User: The target is a ChrR-like cupin domain-containing protein from Sphingomonadales, possibly just one domain of it: MSAEDTPELAYDISQCVHRADLVPEALALWDGTALPGLVLRRLADGSLRSALATPAQGWQATSARADGALTQLFVLEGQVRIGKSLLGPCGFAVLPGDRPLDVEVLADSEWIVIVDAPVEGTSPEPVLHADCRAIDPFVPVIEGRRLDGFERRVLWLDPRSGADTRLLKVPPRFGGVGGGNWHPVEEEIFCIEGDIQPDDTRPMKAGSFLWNPARSIHGFNERTEGGCMLLEWHDGPWDLHLA

The starting binder is a nanobody: QVQLQESGGGLVMTGGSLRLSCAVSGRTSSITTAAWFRQAPGKEREFVSGMNYHLEGVYSADSVKDRFTISRDKTKNTVYLQMNSLKPEDTAVYYCAAEVVPRIEISTPPEDYDYWGQGTQVTVSS

Backbone model:
Amino acid sequence: MSAEDTPELAYDISQCVHRADLVPEALALWDGTALPGLVLRRLADGSLRSALATPAQGWQATSARADGALTQLFVLEGQVRIGKSLLGPCGFAVLPGDRPLDVEVLADSEWIVIVDAPVEGTSPEPVLHADCRAIDPFVPVIEGRRLDGFERRVLWLDPRSGADTRLLKVPPRFGGVGGGNWHPVEEEIFCIEGDIQPDDTRPMKAGSFLWNPARSIHGFNERTEGGCMLLEWHDGPWDLHLA
Amino acid sequence: QVQLQESGGGLVMTGGSLRLSCAVSGRTSSITTAAWFRQAPGKEREFVSGMNYHLEGVYSADSVKDRFTISRDKTKNTVYLQMNSLKPEDTAVYYCAAEVVPRIEISTPPEDYDYWGQGTQVTVSS
């Protein structure tokens, strides 16, 4: 009965939602702010995990959180100044709540925002990338196979927990090689551009969000015709297993 | 907590191939990076090739990157180094190493690695 005992694997618990079907609400991202957006996922206690934020030009805040939780921000559209850095599309920031920076929206914007649970240990330094496309990609190797045509960029890795945020480019005409997979951590995926069918049930397109709960079995017959760009993030070390 | 044991070394002629194996046991779920190092007589231990467990990246030293390939078999808890087109300068004791600190880039300094095997000798004859 250790903390490492695994719950049973589960089918059909992945959730896919689309931007157009969501209802606007105020997001509780940083203390004392009102940030309009669309909630993608809440934790079981009702707290915000991830959202699409839609701040208008001129919106300002500091990135403070009393609970010390860090937040992540990926720019889909617009322009934002964070501290002394300017971030445009594909810009990315990691903002520990106990090391706040000033935030100023310079053009109407849309962001993926993520709130990480507090983790023991010293908070990392803030991370600022003006454009993550400048990060050199690599080709993933899974079970000894190179996934030729794929490009992965690791945007951030939390050294305390092993959680990561990554970009994945999937080439056109990729067809899945078989059955499903699972992993022991939460996985969230946003389709930035293009399309992908992660299984036979529901296609994703730009603006689609997928939540794969820890130990959910998913990814049956995954495929794309036109290719896609995905933002993917996890709450711990992603350890993929074939079902 | 983690034990590493290399095998597969031996004598091979120039241009030949070998595959080294590193059996991994103990708390294998804590590993974030595995790598191969080598040490020729009178020289410092040097990085050869490494891989992230969870980010699925690989990195190899320039001197071997077109000839050596690191991989692993999750079901056997084994890390491999496929060495092709071997040269006499590849002669060394090869060590498997593992790290438990999460990092984006694969570390090349040997002091960043927490666990080590005993080594296996590779000798490449002319």
């Amino acid at each position: 009965m250790s903390a490492e005992d695994t719950p049973e694997l589960a089918y059909d618990i992945s959730q896919c939602v689309h931007r157009a079907d969501l209802v606007p609400e105020a997001l509780a991202l940083w203390d004392g702010t009102a940030l309009p957006g669309l909630v993608l996922r809440r934790l079981a206690d009702g707290s915000l995990r991830s959202a699409l934020a839609t701040p208008a030009q001129g919106w300002q805040a500091t990135s403070a959180r009393a609970d010390g939780a860090l937040t992540q921000l990926f720019v889909l559209e617009g322009q934002v100044r964070i501290g002394k850095s300017l971030l445009g599309p594909c810009g990315f920031a990691v903002l520990p709540g106990d090391r706040p920076l000033d935030v100023e929206v310079l053009a109407d914007s849309e962001w993926i925002v993520i709130v990480d649970a507090p983790v023991e240990g010293t908070s990392p330094e803030p991370v600022l990338h003006a454009d993550c496309r400048a990060i050199d990609p690599f080709v993933p190797v899974i079970e000894g196979r190179r996934l030729d045509g794929f490009e992965r960029r690791v945007l951030w890795l939390d050294p305390r927990s092993g959680a990561d945020t990554r970009l994945l480019k999937v080439p056109p005409r990729f067809g899945g090689v078989g059955g499903g997979n699972w992993h022991p951590v939460e996985e969230e995926i946003f389709c930035i551009e293009g399309d992908i069918q992660p299984d036979d049930t529901r296609p994703m397109k730009a603006g689609s969000f997928l939540w794969n709960p820890a130990r959910s079995i998913h990814g049956f017959n995954e495929r794309t015709e036109g290719g896609c760009m995905l933002l993917e993030w996890h709450d711990g070390p992603w350890d993929l297993h074939l079902a | 907590q983690v034990q590493l044991q290399e095998s597969g070394g031996g004598l091979v002629m120039t241009g030949g191939s070998l595959r080294l194996s590193c059996a991994v046991s103990g708390r294998t779920s804590s590993i974030t990076t595995a790598a191969w190092f080598r040490q020729a007589p009178g020289k410092e231990r040097e990085f050869v090739s490494g891989m992230n467990y969870h980010l699925e990246g690989v990195y190899s030293a320039d001197s071997v990157k077109d000839r050596f390939t690191i991989s692993r078999d999750k079901t056997k808890n084994t890390v491999y180094l496929q060495m092709n087109s071997l040269k006499p300068e590849d002669t060394a004791v090869y060590y498997c190493a593992a790290e438990v600190v999460p990092r984006i880039e694969i570390s090349t300094p040997p002091e960043d690695y927490d666990y080590w095997g005993q080594g296996t000798q590779v000798t490449v004859s002319s």

What is the site like?

Model: It combines strands bearing the target's Arg152, Val154, Leu157, Asp164 and Arg166 with loops around its Val141 and Trp238. The nanobody reaches it mainly through CDR2, helped by CDR3 and framework Lys74. Numbering is sequential along each chain, not an antibody scheme. All structures and binding outcomes here are computed, not measured.

User: Call the best design so far the template. What does Leu55Tyr + Arg103Ser do to the nanobody?

Model: It gives a much poorer predicted binder. In CDR2, Leu55 rests against the target's Val154 and Asp164, while CDR3's Arg103 only grazes Leu157. The variant has no reliable docked model, so neither mutation can be singled out.

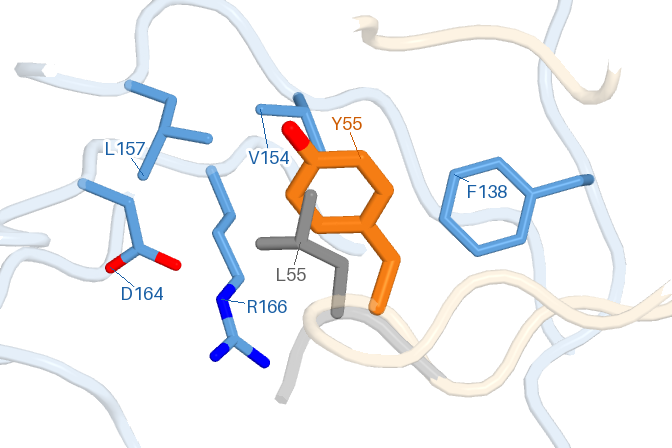
Leu55Tyr near the target's Val154, Asp164 and Arg166, with the old side chain gray, the new one orange and target residues blue. Only one of the repeated predictions is pictured each time, with dashes for its possible hydrogen bonds; a bond that most other predictions lack is treated as absent in the text.

User: And Val58Leu + Ile104His?

Model: That pair is expected to hurt badly. Val58 in CDR2 touches the target's Val141, and Ile104 in CDR3 covers Val154, Trp156 and Leu157. Polar histidine may suit that greasy patch poorly, but the variant's placement is too uncertain to tell.

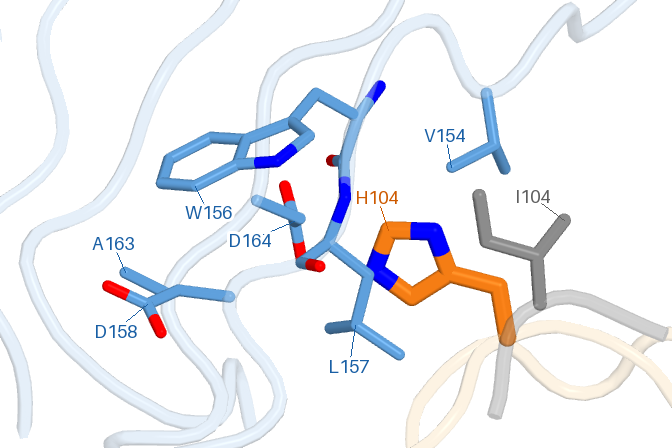
Ile104His, overlaid on the template's pose, by the target's Val154, Trp156 and Leu157.

User: What about His54Leu alone, in CDR2?

Model: It is a far poorer predicted binder, with no dependable pose. His54 lies against the target's Pro237, Trp238 and Asp239, hydrogen-bonding to Trp238's backbone and, through its own backbone, to Arg166. Leucine has neither the ring nor its polar atoms, which probably matters.

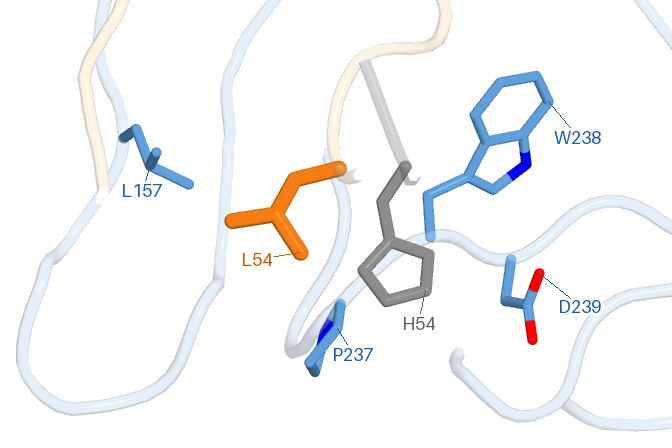
His54Leu beside the target's Pro237, Trp238 and Asp239.

User: How does Leu55Ile fare?

Model: It is expected to hurt greatly, and the model cannot place the variant confidently. Isoleucine is similarly hydrophobic but branches closer to the backbone, so shape may be what spoils the fit against the target's Val154 and Asp164.

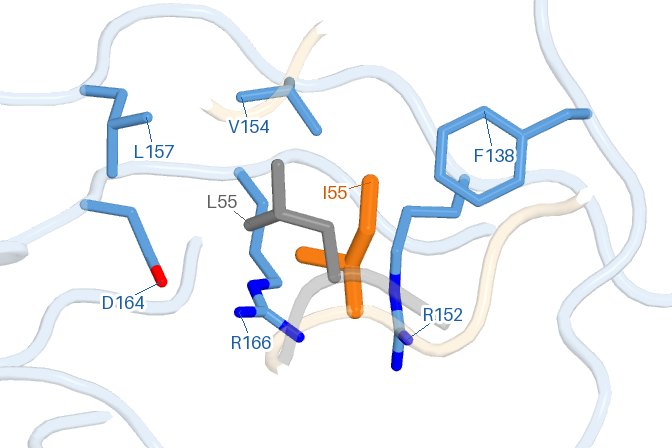
Leu55Ile, overlaid on the template's pose, near the target's Val154 and Asp164.

User: And His54Asn + Leu55Phe?

Model: The result is a much poorer predicted binder, without a trustworthy pose. Asparagine can hydrogen-bond but lacks histidine's ring beside the target's Pro237, and phenylalanine adds bulk by Val154. Either could be responsible.

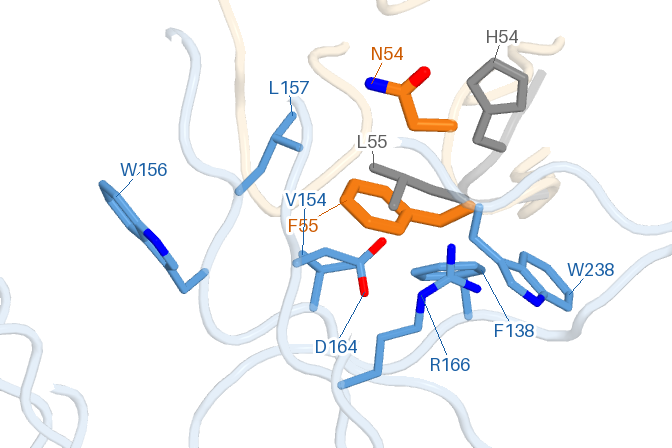
His54Asn + Leu55Phe among the target's Phe138, Val154, Arg166 and Trp238.

User: What happens with Leu55Arg + Glu56Asp in CDR2?

Model: Together they are expected to hurt severely. Glu56 forms a salt bridge with the target's Arg152, touches Ile142 and Trp238, and pairs backbones with Val141. Aspartate has less reach, and arginine brings positive charge near the target's Arg166. No reliable pose emerges to test either explanation.

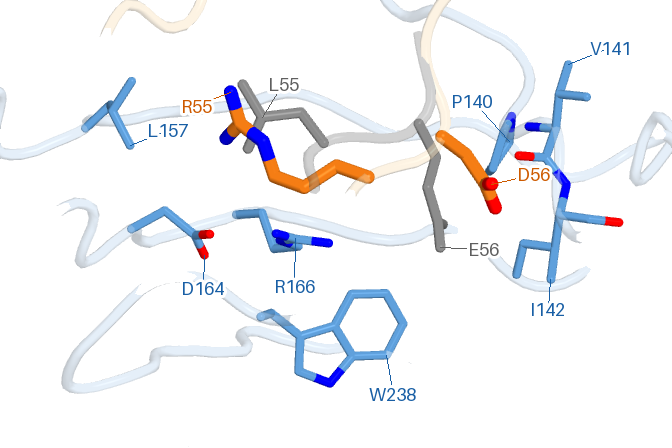
Leu55Arg + Glu56Asp, overlaid on the template's pose, near the target's Ile142, Arg166 and Trp238.

User: What does Gly57Met do in the same loop?

Model: It makes a better predicted binder and becomes the template. Glycine hardly reaches the target's Phe138, whereas methionine settles against the ring, plausibly burying more nonpolar surface. Nearby, the binder's Glu56 gains contact with Pro140, while His54 loses Asp239 and Leu55 loses Asp164.

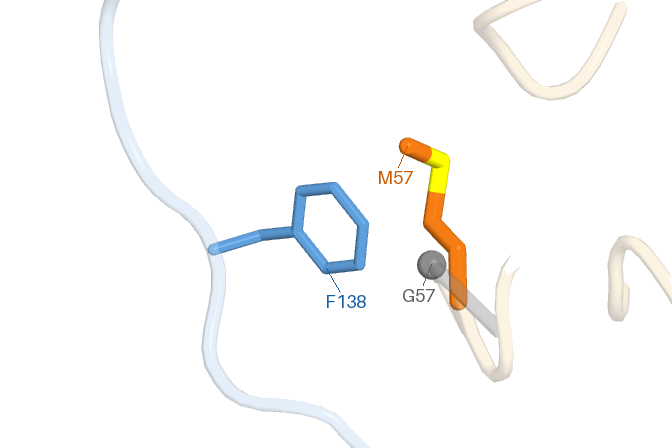
Gly57Met next to the target's Phe138.

User: And Pro102Ser + Ile104Arg in CDR3?

Model: This step is expected to hurt, so the template stays. Pro102 leans on the target's Leu157, which serine only brushes. Arg104 keeps Val154 and hydrogen-bonds to its backbone, but gives up Leu157. The binder's Leu55 picks up Leu157, while Glu56 loses Pro140. The new bond apparently does not repay the lost hydrophobic cover.

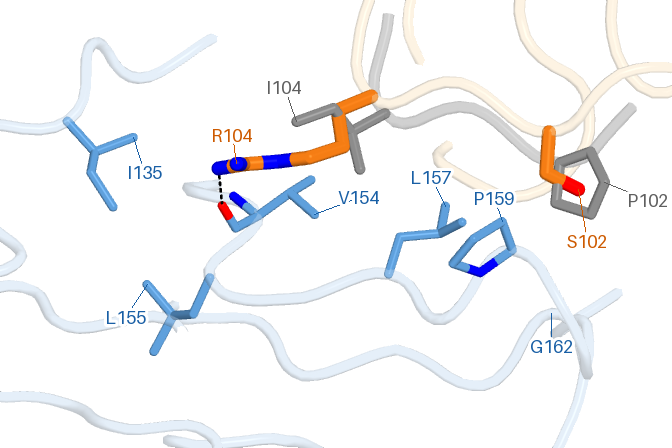
Pro102Ser + Ile104Arg by the target's Val154, Leu157 and Pro159.

User: How about Leu55Tyr + Glu56Leu?

Model: This is a better predicted binder, and both mutations enter the template. Tyr55 keeps the target's Val154 and a backbone bond to Arg152, adds Phe138, Asp164 and Arg166, and hydrogen-bonds to Asp164. Leu56 gives up the Arg152 salt bridge but retains Pro140, Ile142, Trp238 and the Val141 backbone pairing, and adds Leu240. The binder's Lys74 also touches and hydrogen-bonds to His241.

Leucine seems well matched to that largely nonpolar pocket, though the credit cannot be divided. Tyr55 also appeared in the first step, so its value may depend on its neighbours.

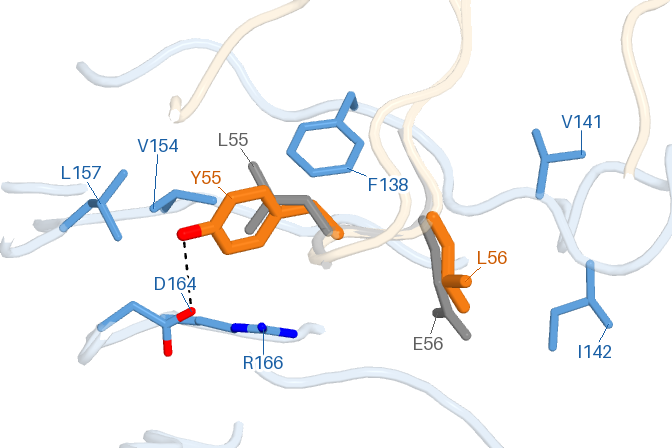
Leu55Tyr + Glu56Leu among the target's Phe138, Ile142, Val154, Asp164 and Arg166.

User: What comes of Leu56Gln + Ile104Leu?

Model: A far poorer predicted binder. Gln56 hydrogen-bonds to the target's Arg152 but loses Leu240, while Leu104 touches Val154 and Leu157 just as isoleucine does. Tyr55's bond to Asp164 and Lys74's contacts with His241 disappear. The changed contacts point toward polarity at 56, but Leu104 may contribute.

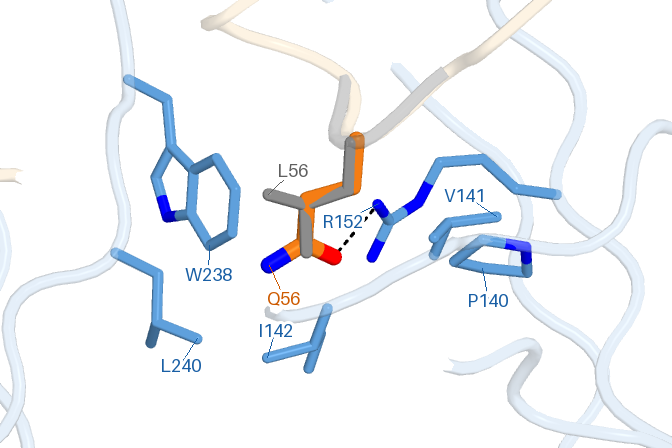
Leu56Gln near the target's Ile142, Arg152, Trp238 and Leu240.

User: And Leu56Gly + Met57Gly?

Model: They are expected to hurt heavily, and no convincing complex forms in the model. The side chains covering the target's Phe138, Pro140, Ile142, Trp238 and Leu240 are gone, and adjacent glycines may also loosen CDR2.

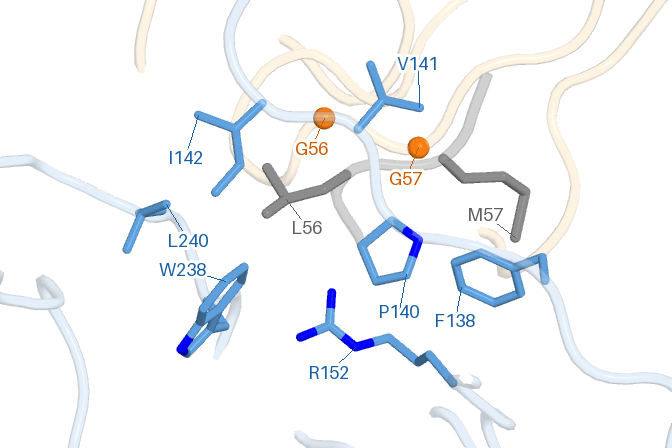
Leu56Gly + Met57Gly, overlaid on the template's pose, near the target's Phe138, Ile142 and Trp238.

User: What about Leu56Ala + Arg103Asp?

Model: That variant is a much poorer predicted binder. Ala56 keeps the target's Pro140 and the Val141 backbone pairing but cannot reach Ile142, Trp238 or Leu240, and Lys74 loses its bond to His241. Asp103, like arginine, only skims Leu157. The emptied pocket is the likelier cause, although the charge reversal could matter.

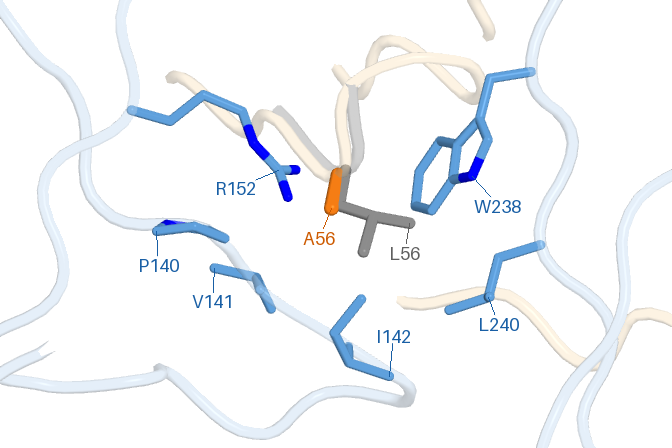
Leu56Ala by the target's Pro140, Ile142, Trp238 and Leu240.

User: How does His54Tyr + Pro102Ser do?

Model: It is expected to hurt a great deal, leaving the binding mode unresolved. Tyrosine may be unable to reproduce histidine's bond to the target's Trp238 backbone, and serine removes the proline ring lying against Leu157 and Pro159.

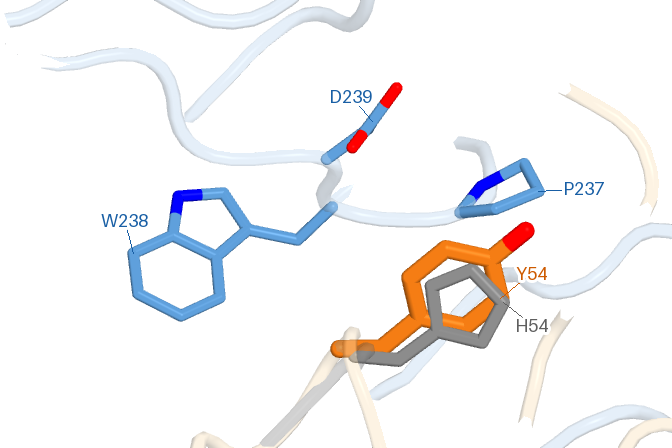
His54Tyr beside the target's Pro237, Trp238 and Asp239.

User: And Tyr55Phe + Val101Arg?

Model: The pair is expected to help, and it becomes the template. Phe55 keeps the target's Phe138, Val154, Asp164 and Arg166 and the backbone bond to Arg152, shedding the hydrogen bond to Asp164. Position 101 in CDR3 has no lasting target contact before or after, and Pro102 loses Leu157. The contacts do not explain the gain, but the hydroxyl looks dispensable.

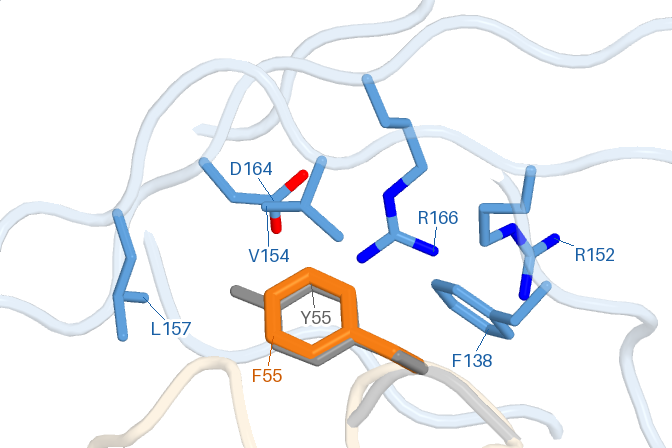
Tyr55Phe among the target's Phe138, Val154, Asp164 and Arg166.

User: What does Phe55Tyr + Val58Ala give?

Model: It gives a poorer predicted binder. Tyr55 regains its bond to the target's Asp164, Pro102 regains Leu157, and Ala58 still touches Val141. Burying a hydroxyl may cost more than its bond returns, or alanine may cover Val141 less well; this step cannot separate the two.

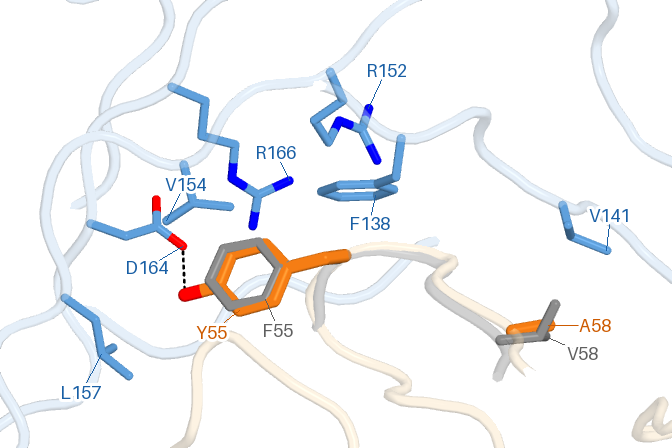
Phe55Tyr + Val58Ala near the target's Val141, Val154 and Asp164.

User: And His54Tyr + Ile104Tyr?

Model: These are expected to hurt considerably. Tyr54 keeps the target's Pro237 and the backbone bond to Arg166 and adds Leu157, but loses the bond to Trp238's backbone. Tyr104 adds Trp156 and a bond to Leu157's backbone. Pro102 regains Leu157, while Leu56 slips off Leu240. The larger rings may nudge CDR2 out of position, outweighing their new contacts.

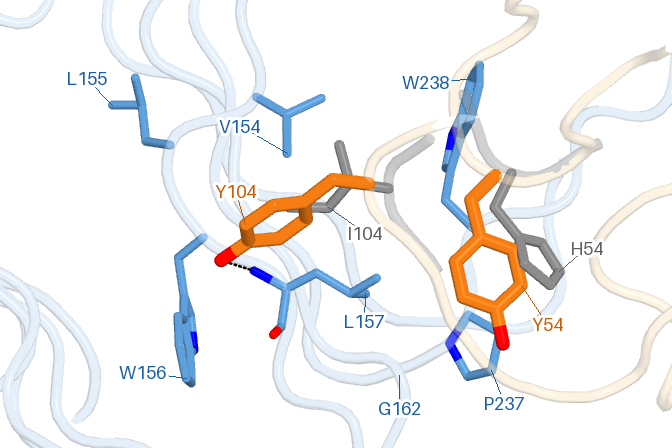
His54Tyr + Ile104Tyr near the target's Val154, Trp156, Leu157, Pro237 and Trp238.

User: Which design is best overall?

Model: The template carrying Leu55Phe + Glu56Leu + Gly57Met + Val101Arg, a far better predicted binder than the start, with a confidently modelled interface: QVQLQESGGGLVMTGGSLRLSCAVSGRTSSITTAAWFRQAPGKEREFVSGMNYHFLMVYSADSVKDRFTISRDKTKNTVYLQMNSLKPEDTAVYYCAAEVRPRIEISTPPEDYDYWGQGTQVTVSS

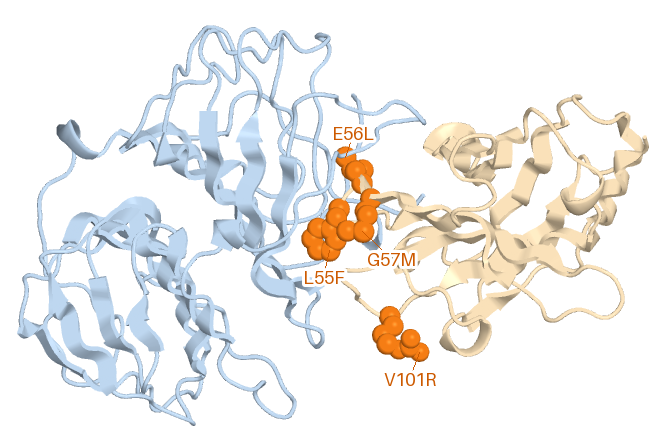
The final complex, with the target pale blue, the binder pale orange and side chains that differ from the start as orange spheres.

User: So what does this target want from a binder?

Model: The predictions favor a largely hydrophobic CDR2 anchored by His54, which bonds to the target's Trp238 backbone. They favor phenylalanine at 55 among Phe138, Val154, Asp164 and Arg166, provided 56 is leucine and 57 methionine, since rings at 55 scored poorly in the starting loop. Leu56 fills the pocket of Pro140, Ile142, Trp238 and Leu240, Met57 covers Phe138, and Val58 meets Val141.

In CDR3, they favor Pro102 against the target's Pro159 and Ile104 over Val154 and Leu157; Arg101 has no demonstrated role. In the modelled framework, Arg72 and Lys74 form salt bridges with the target's Asp239 and Thr69 touches Gly144, though none was varied.

They argue against replacing His54, putting small or polar residues at 56, and changing Pro102 or Ile104, although most of that evidence comes from paired mutations. Extra hydrogen bonds that come at the cost of hydrophobic fit are not expected to help.